# Mutating a nanobody against Pneumocystis prefoldin subunit 6

The target is subunit 6 of prefoldin, a chaperone complex, from Pneumocystis. The site combines a pair of beta strands with neighboring helices and loops.

Target sequence: MSLESKLEKKLNSQLQENKLVQKEFSILENEAVIYKLTGPVLVKQEKSEAILNVEKRLEYIETEIKRLETQIKKHNKTLEEQKLDITKLQNQL

The binder is a nanobody (VHH) of 126 residues, starting as: QVQLQESGGGLVQAGGSLRLSCAASGGTSSIIYMAWFRQAPGKAREFAAGIFGRYGTTDYEDSVKGRFTISRDNAKNTMYLQMNSLKPEDTAVYYCAALVTLPPGGYVRINSWNYWGKGTQVTVSS

Predicted complex (target, then binder):
């Protein structure tokens, strides 16, 4: 498994985790209190800001997944072209 | 399973002191964060003080800083909350809570805490 494929699997896992957070936020009561754990510190968060931050995180992760998929496609195309070149050289012998 | 038992609540006059205890039993080695939450009448349960990790780094909600001190006795698996200079607005049910799994994204809600005690009442009269 290539390094790019390992990174894509990691990003997909992060995507699913953040989607679960987004789903949980969508069902919160108005009085619910949200904290952000920053190191050892719990920082009280405004609900609307927490929702926006998770949305921005999801957009970032989705964009990175698309970028990696494009790179994997390009890498595979280059490998196939190199295999064809080797085959052509072998046929000249 | 972790089990948590609070004690030390009661009635106290404003300016007085109380010391709460939370005894933990069961699979306590999995605990990464222990905290005190409090719930005043008609309000949501809110963080008051916490103690994180093996080294016991502490954190306090702003309204209790300088008045409350959290500590831990690892040999007894017991967490303490020393409450000094108590005010009527400190009146609440105080809950001990334990976190064993870091939530995704670091967002923590009441439901993120894996174990809770039954609570102990603190009443501060004016």
């Amino acid at each position: 498994m290539s390094l790019e494929s390992k990174l894509e699997k990691k990003l997909n896992s992060q995507l699913q985790e953040n989607k679960l957070v987004q789903k949980e936020f969508s069902i919160l009561e108005n009085e619910a209190v949200i904290y952000k754990l920053t190191g050892p510190v719990l920082v009280k968060q405004e609900k609307s800001e927490a929702i926006l931050n998770v949305e921005k995180r999801l957009e970032y992760i989705e964009t990175e997944i698309k970028r990696l998929e494009t790179q994997i496609k390009k890498h595979n195309k280059t490998l196939e072209e190199q295999k064809l070149d080797i085959t052509k050289l072998q046929n000249q012998l | 399973q972790v089990q948590l038992q609070e004690s030390g609540g009661g009635l106290v006059q404003a300016g007085g002191s109380l010391r709460l205890s939370c005894a933990a039993s069961g699979g306590t080695s999995s605990i990464i964060y222990m905290a005190w939450f409090r719930q005043a009448p008609g309000k949501a349960r809110e963080f008051a003080a916490g103690i994180f990790g093996r080294y016991g780094t502490t954190d306090y909600e702003d309204s209790v800083k300088g008045r409350f001190t959290i500590s831990r006795d690892n040999a007894k698996n017991t967490m303490y909350l020393q409450m000094n200079s108590l005010k009527p607005e400190d009146t609440a049910v105080y809950y001990c809570a334990a976190l064993v799994t870091l939530p995704p994204g670091g967002y923590v809600r009441i439901n993120s805490w894996n174990y809770w005690g039954k609570g102990t009442q603190v009443t501060v009269s004016s």

Numbering is sequential along each chain and follows no antibody scheme. All structures and binding effects here are computed; none is measured.

At the start, the binder's CDR3 loop lies along a target strand, with Gly106 and Val108 making backbone hydrogen bonds to target Leu37 and Tyr35. Binder Tyr33, Phe47, Phe52, Thr57 and Asp59 gather around target Pro40 to Leu42. Each round mutates the parent, meaning the best design so far.

## Round 1: R109Y

Problem: Label R109Y as a gain, a loss or neutral for predicted binding.

Solution: A large gain, and this variant becomes the parent. In CDR3, Arg109 forms a salt bridge with target Glu24 and touches Leu28. Tyrosine instead hydrogen-bonds to Glu24 and rests against it and target Phe25. Binder Tyr107 also gains a hydrogen bond to target Asn53, while binder Asp59 loses its bond to the Leu42 backbone. A neutral hydrogen-bond donor may suit this partly hydrophobic patch better than a flexible, charged chain.

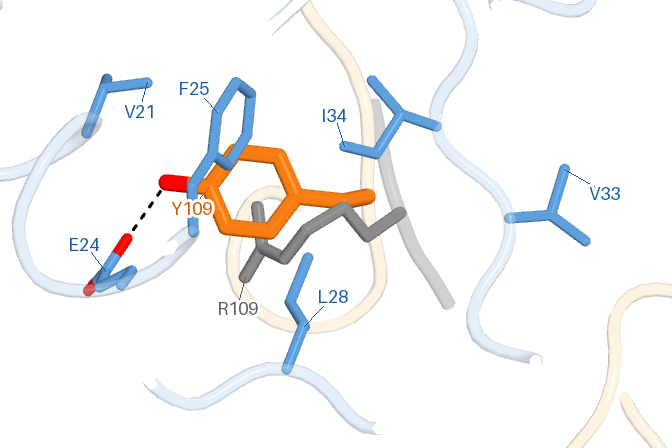
R109Y near target Glu24, Phe25 and Leu28, with the old side chain gray, the new one orange and target residues blue. Each close-up shows one of several predicted models, with close polar atoms joined by dashes; the text counts only contacts that most of the models share.

## Round 2: P104H/G106Y

Problem: Would ordering P104H/G106Y be expected to give a better binder than the parent?

Solution: No, a worse one is predicted. In CDR3, Pro104 touches target Glu17 and Val21, whereas histidine reaches only Glu17. Tyr106 keeps the backbone bond to target Leu37 and adds packing there. Proline and glycine may both shape the loop, but their effects cannot be separated here.

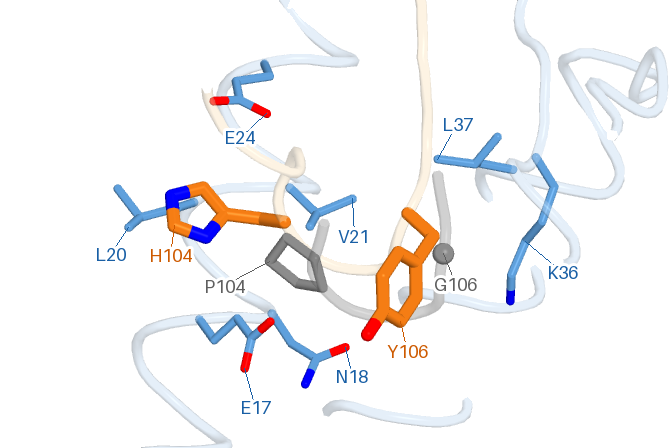
P104H/G106Y beside target Glu17, Val21 and Leu37.

## Round 3: Y109F

Problem: Is Y109F predicted to bind worse than the parent?

Solution: Yes, worse. Removing the hydroxyl removes the hydrogen bond to target Glu24, and binder Tyr107 loses its bond to target Asn53. The ring adds contacts with target Leu28 and Ile34, but extra hydrophobic packing apparently cannot replace the polar links.

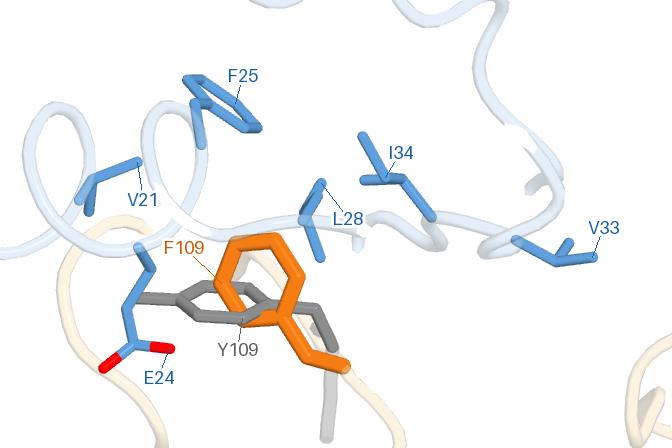
Y109F among target Glu24, Phe25, Leu28 and Ile34.

## Round 4: D59S/P104L

Problem: Suppose someone swaps in D59S/P104L. Is that an upgrade for modelled binding?

Solution: No, a large downgrade. In CDR2, Asp59 only grazes target Leu42, and serine hydrogen-bonds to that residue's backbone. Leu104 stays against target Glu17 and trades Val21 for Leu20. These contacts do not explain so large a drop; losing proline's rigidity is one possibility.

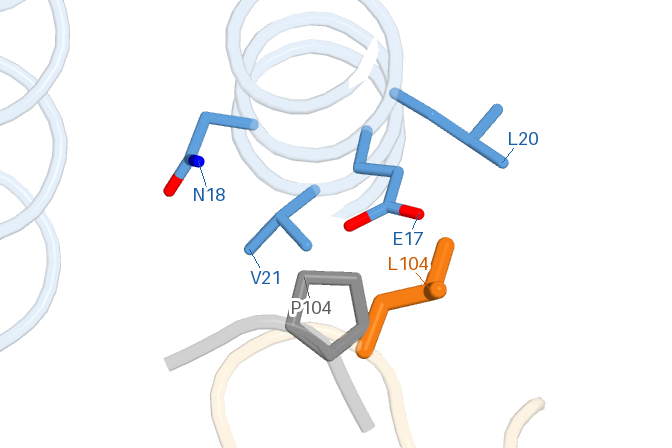
P104L facing target Glu17, Leu20 and Val21.

## Round 5: Y109T

Problem: Does Y109T strengthen or weaken the predicted complex?

Solution: It strengthens it, and Thr109 is carried forward. Threonine keeps the hydrogen bond to target Glu24 and leans on Leu28 in place of Phe25. Binder Gly105 gains a hydrogen bond to target Glu17 and binder Asp59 regains its bond to Leu42, although Tyr107 loses its bond to target Asn53. A hydroxyl on a compact side chain may let the loop settle more favorably.

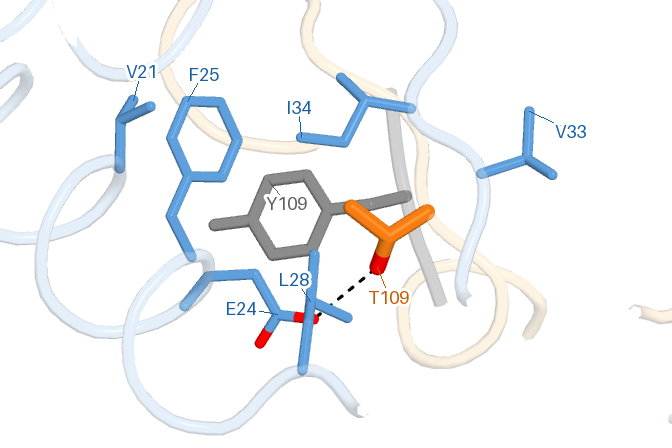
Y109T beside target Glu24, Phe25 and Leu28.

## Round 6: Y107R

Problem: Describe the change in predicted affinity resulting from Y107R.

Solution: Predicted affinity falls sharply. Tyr107, in CDR3, nestles among target Val21, Phe25, Lys36 and Val54. The arginine variant cannot be placed reliably, so its contacts are unknown. A positive charge plausibly fits poorly in a largely hydrophobic pocket bordered by lysine.

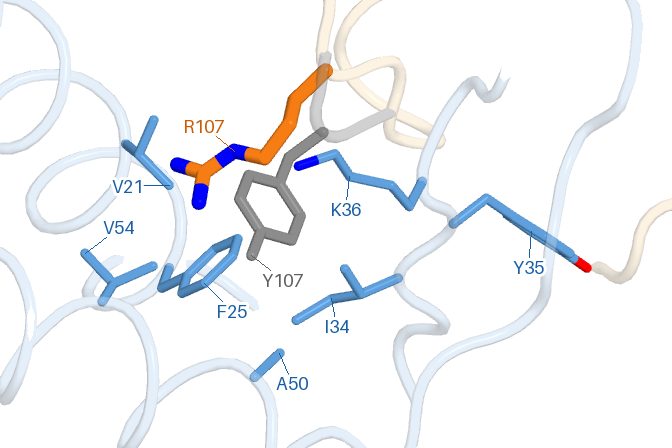
Y107R laid onto the parent's pose, with target Val21, Phe25, Lys36 and Val54.

## Round 7: Y33F/P104D

Problem: For computed binding, is Y33F/P104D a gain, a loss or neutral?

Solution: A large loss. In CDR1, Phe33 still meets target Leu37 and Leu42 but lacks tyrosine's hydrogen bond to the Pro40 backbone. Asp104 gives up proline's contact with target Leu20 and puts a negative charge beside Glu17. Both the repulsion and the missing bond could contribute.

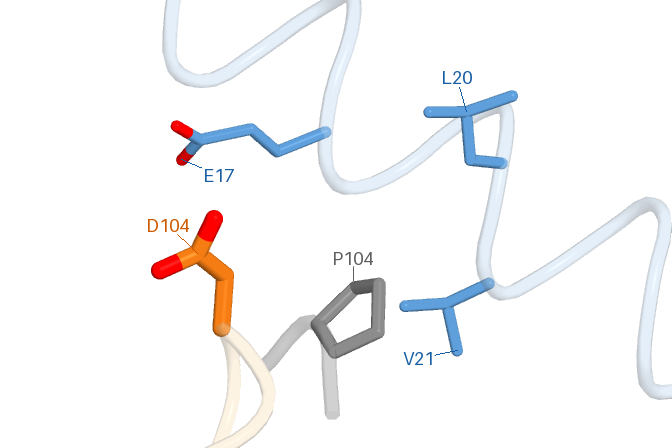
P104D next to target Glu17, Leu20 and Val21.

## Round 8: V108L

Problem: Would choosing V108L give a better predicted binder?

Solution: No, a worse one. This CDR3 position keeps its backbone bond to target Tyr35, but the longer side chain moves from target Leu42 to Leu37. Binder Pro104 and Gly105 also lose their links to target Leu20 and Glu17. Valine, which favors strand geometry, probably fits this space better.

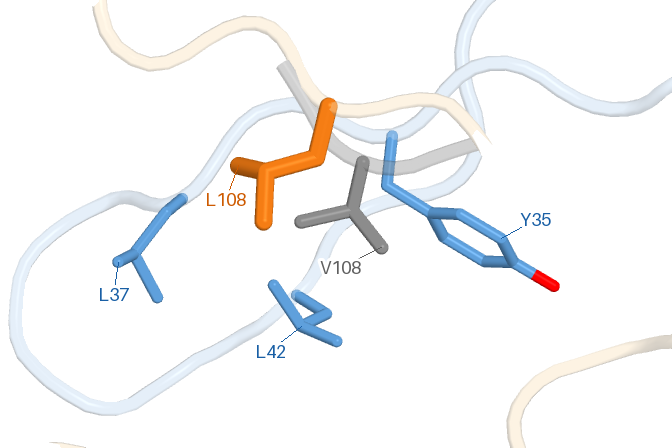
V108L against target Tyr35, Leu37 and Leu42.

## Round 9: T109N

Problem: Is modelled binding worse with T109N than in the parent?

Solution: Yes, worse. Asparagine still hydrogen-bonds to target Glu24 and touches Leu28, but no longer packs against Glu24. Binder Asn111 loses both its hydrogen bond and its packing with that glutamate. A donor alone seems insufficient; threonine's shape may also help position its neighbors.

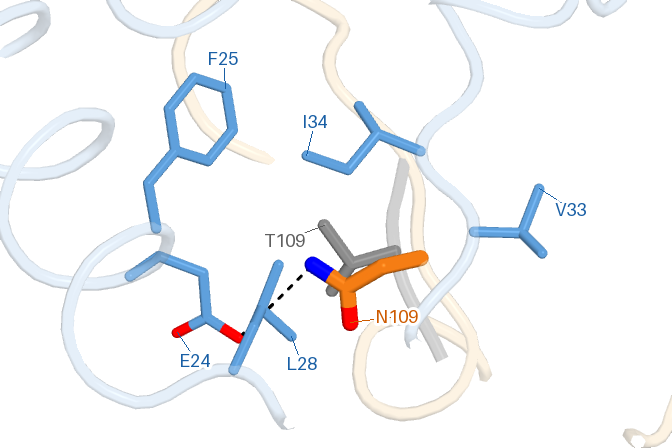
T109N near target Glu24 and Leu28.

## Round 10: G105P/N111F

Problem: Suppose G105P/N111F is introduced. Is binding expected to improve?

Solution: No, the prediction is a downgrade. In CDR3, Pro105 touches target Arg57 but loses glycine's backbone hydrogen bonds to Glu17 and Lys36. Phe111 lies across target Glu24, Ile27 and Leu28 without asparagine's hydrogen bond to Glu24. Both mutations exchange hydrogen bonds for packing, and either could be responsible.

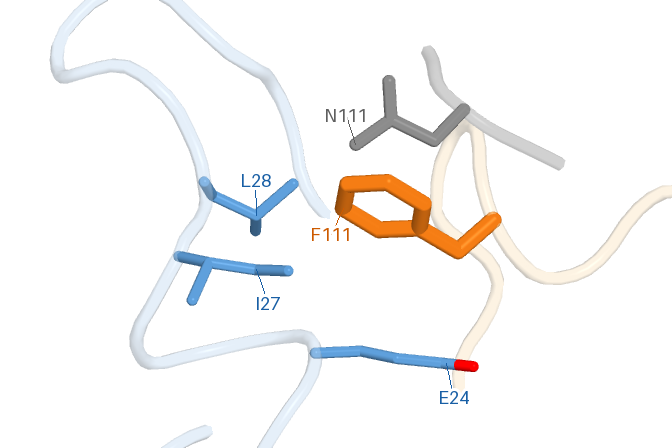
N111F alongside target Glu24, Ile27 and Leu28.

## Round 11: F52R/V108L

Problem: Does F52R/V108L strengthen or weaken the modelled complex?

Solution: Neither appreciably, so the parent stays. In CDR2, Phe52 rests on target Pro40, whereas arginine hydrogen-bonds to that residue's backbone. Leu108 keeps its backbone bond to target Tyr35 but leaves Leu42, and binder Glu61 gains a hydrogen bond to Tyr35. Since V108L alone harms the same parent, F52R appears to compensate.

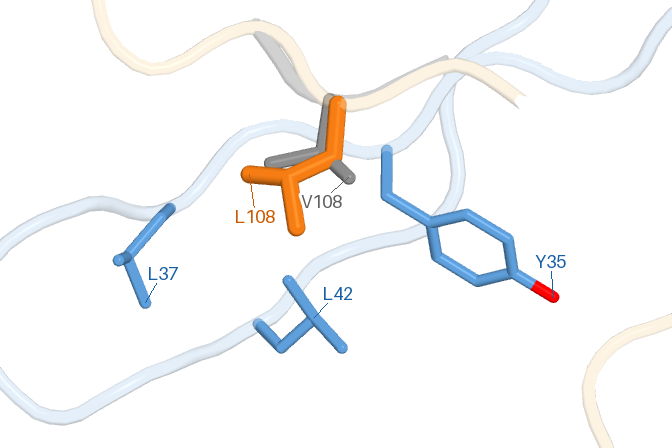
V108L near target Tyr35, Leu37 and Leu42.

## Round 12: V108T

Problem: What happens to predicted affinity with V108T?

Solution: It falls steeply. Threonine, close to valine in shape, keeps the backbone pairing with target Tyr35 and adds another hydrogen bond to that backbone. However, contact with target Leu42 disappears, as do binder Gly105's bonds to target Glu17 and Lys36. Together with V108L, this suggests the position needs both compactness and hydrophobicity.

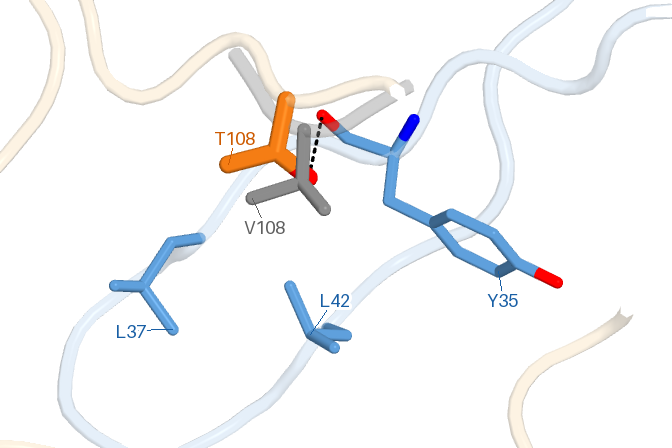
V108T beside target Tyr35, Leu37 and Leu42.

## Round 13: F52S/G105R

Problem: Classify F52S/G105R as a gain, a loss or neutral for predicted binding.

Solution: A gain, and both mutations enter the parent. Ser52 still touches target Pro40, now joined by binder Tyr55. Arg105 keeps the backbone bond to target Glu17, lies along Glu17 and Val21, and hydrogen-bonds to Asn18 and Asn53. It loses the bond to target Lys36 and sits near that residue's positive charge. The added reach to the helices may outweigh this cost, but neither mutation is tested alone.

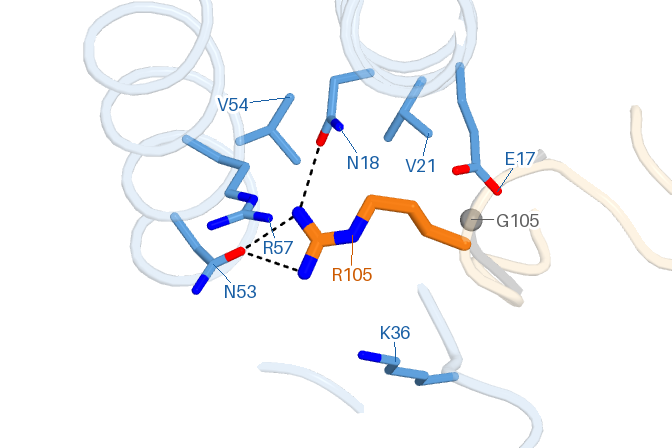
G105R among target Glu17, Asn18, Val21, Lys36 and Asn53.

## Round 14: Y107E

Problem: Would ordering Y107E be expected to give a better binder?

Solution: No, a far worse one is predicted. Glutamate still touches target Val21 and Phe25, and it forms a salt bridge with Lys36 and a hydrogen bond to Gln45, while losing Ile34. Binder Arg105 also loses its bond to target Asn53. Removing the ring and partly burying a charge probably cost more than the new bonds return.

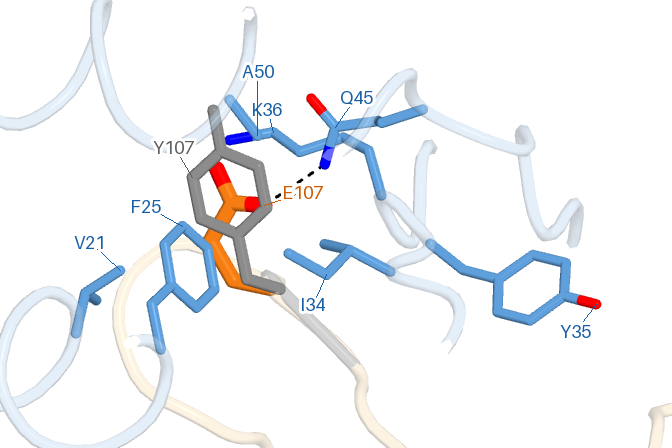
Y107E with target Phe25, Ile34, Lys36 and Gln45.

## Round 15: Y55R

Problem: Is Y55R computed to bind worse than the parent?

Solution: No, they are comparable, and Tyr55 stays. Either side chain at this CDR2 position rests on target Pro40, which suggests that the contact does not require an aromatic ring.

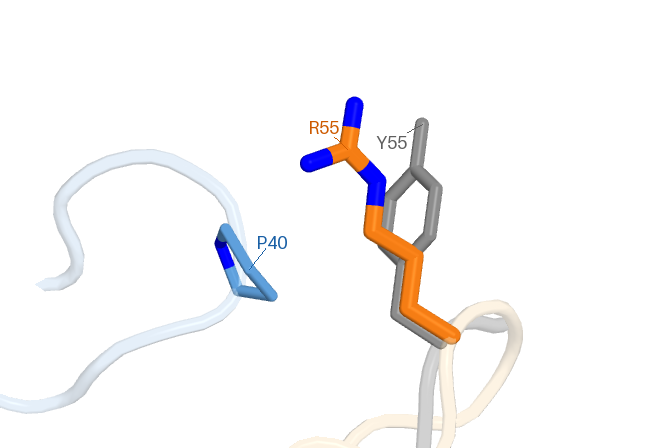
Y55R beside target Pro40.

## Round 16: R105D/G106D

Problem: Suppose someone substitutes R105D/G106D. Is that an upgrade for predicted binding?

Solution: No, a downgrade. Asp105 keeps contact with target Asn18 and Val21 and forms a salt bridge with Arg57, but loses the Asn53 bond and sits near negatively charged Glu17. Asp106 retains the backbone bond to target Leu37 and adds packing there. Charge repulsion, the loss of glycine's backbone freedom, or both may be to blame.

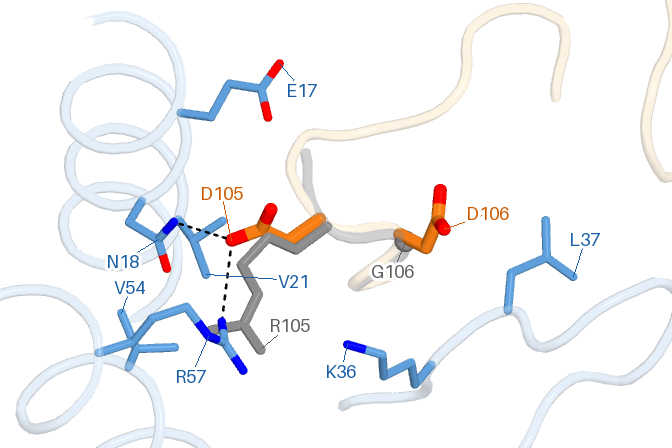
R105D/G106D near target Glu17, Asn18, Leu37 and Arg57.

## Round 17: Y33I/P104K

Problem: Does Y33I/P104K strengthen or weaken the computed complex?

Solution: It weakens it. Ile33 touches target Leu37 but no longer Leu42, and binder Asp59 loses its hold on Leu42 as well. Lys104 gives up target Leu20 and only brushes Glu17 and Val21, forming no salt bridge. Thinner packing at either position could explain the result.

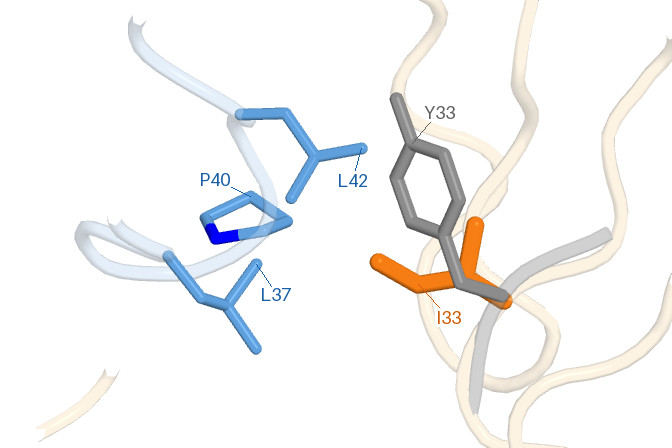
Y33I facing target Leu37, Pro40 and Leu42.

## Round 18: R105Q

Problem: Describe how predicted affinity responds to R105Q.

Solution: It holds about steady, and Arg105 stays. Glutamine hydrogen-bonds to target Glu17 and lies against Asn18 and Val21. It gives up arginine's bonds to target Asn18 and Asn53 but avoids placing a positive charge near Lys36. Length and polarity seem to matter more here than positive charge.

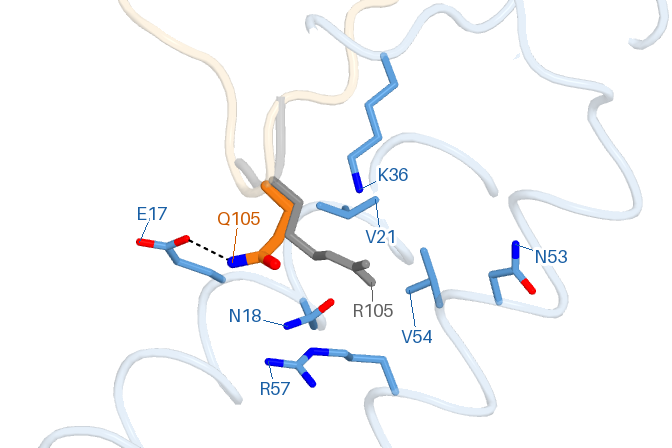
R105Q among target Glu17, Asn18, Val21 and Lys36.

## The best design: F52S/G105R/R109T

The best design comes from round 13. It is predicted to bind far better than the start, and its interface is modelled with confidence.

Its sequence is: QVQLQESGGGLVQAGGSLRLSCAASGGTSSIIYMAWFRQAPGKAREFAAGISGRYGTTDYEDSVKGRFTISRDNAKNTMYLQMNSLKPEDTAVYYCAALVTLPPRGYVTINSWNYWGKGTQVTVSS

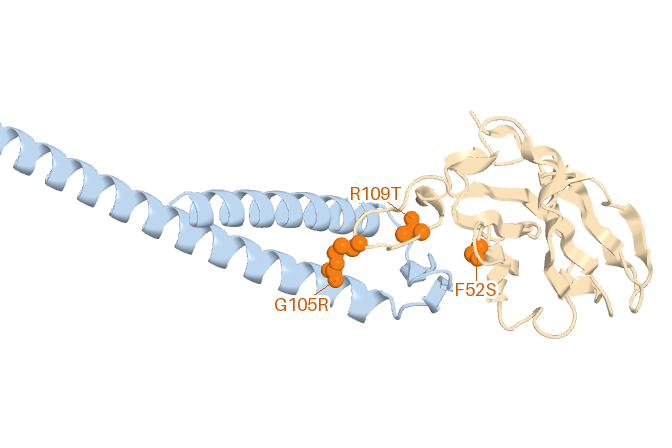
The whole final complex, with the target pale blue, the binder pale orange and the side chains changed by F52S/G105R/R109T as orange spheres.

## What this target wants from a binder

The predictions favor a CDR3 whose backbone pairs with target Tyr35 and Leu37, with an aromatic Tyr107 against target Val21 and Phe25 and a compact, hydrophobic Val108 against target Leu42. At binder position 109 they favor a hydroxyl directed at target Glu24, best supplied by threonine, with Asn111 bonding to the same glutamate. Position 105 accepts a long polar side chain, either arginine or glutamine.

Binder Tyr33 and Phe47 cover the hydrophobic strand surface around target Leu42, while positions 52 and 55, beside target Pro40, appear more tolerant. Binder Tyr33, Pro104 and Gly106 seem worth keeping, although each is changed only in paired mutations.

The predictions argue against a charge at 107, a longer or polar side chain at 108 and, less certainly, acidic residues near target Glu17. They also caution against giving up hydrophobic packing at 107 or 108 for an extra salt bridge or hydrogen bond.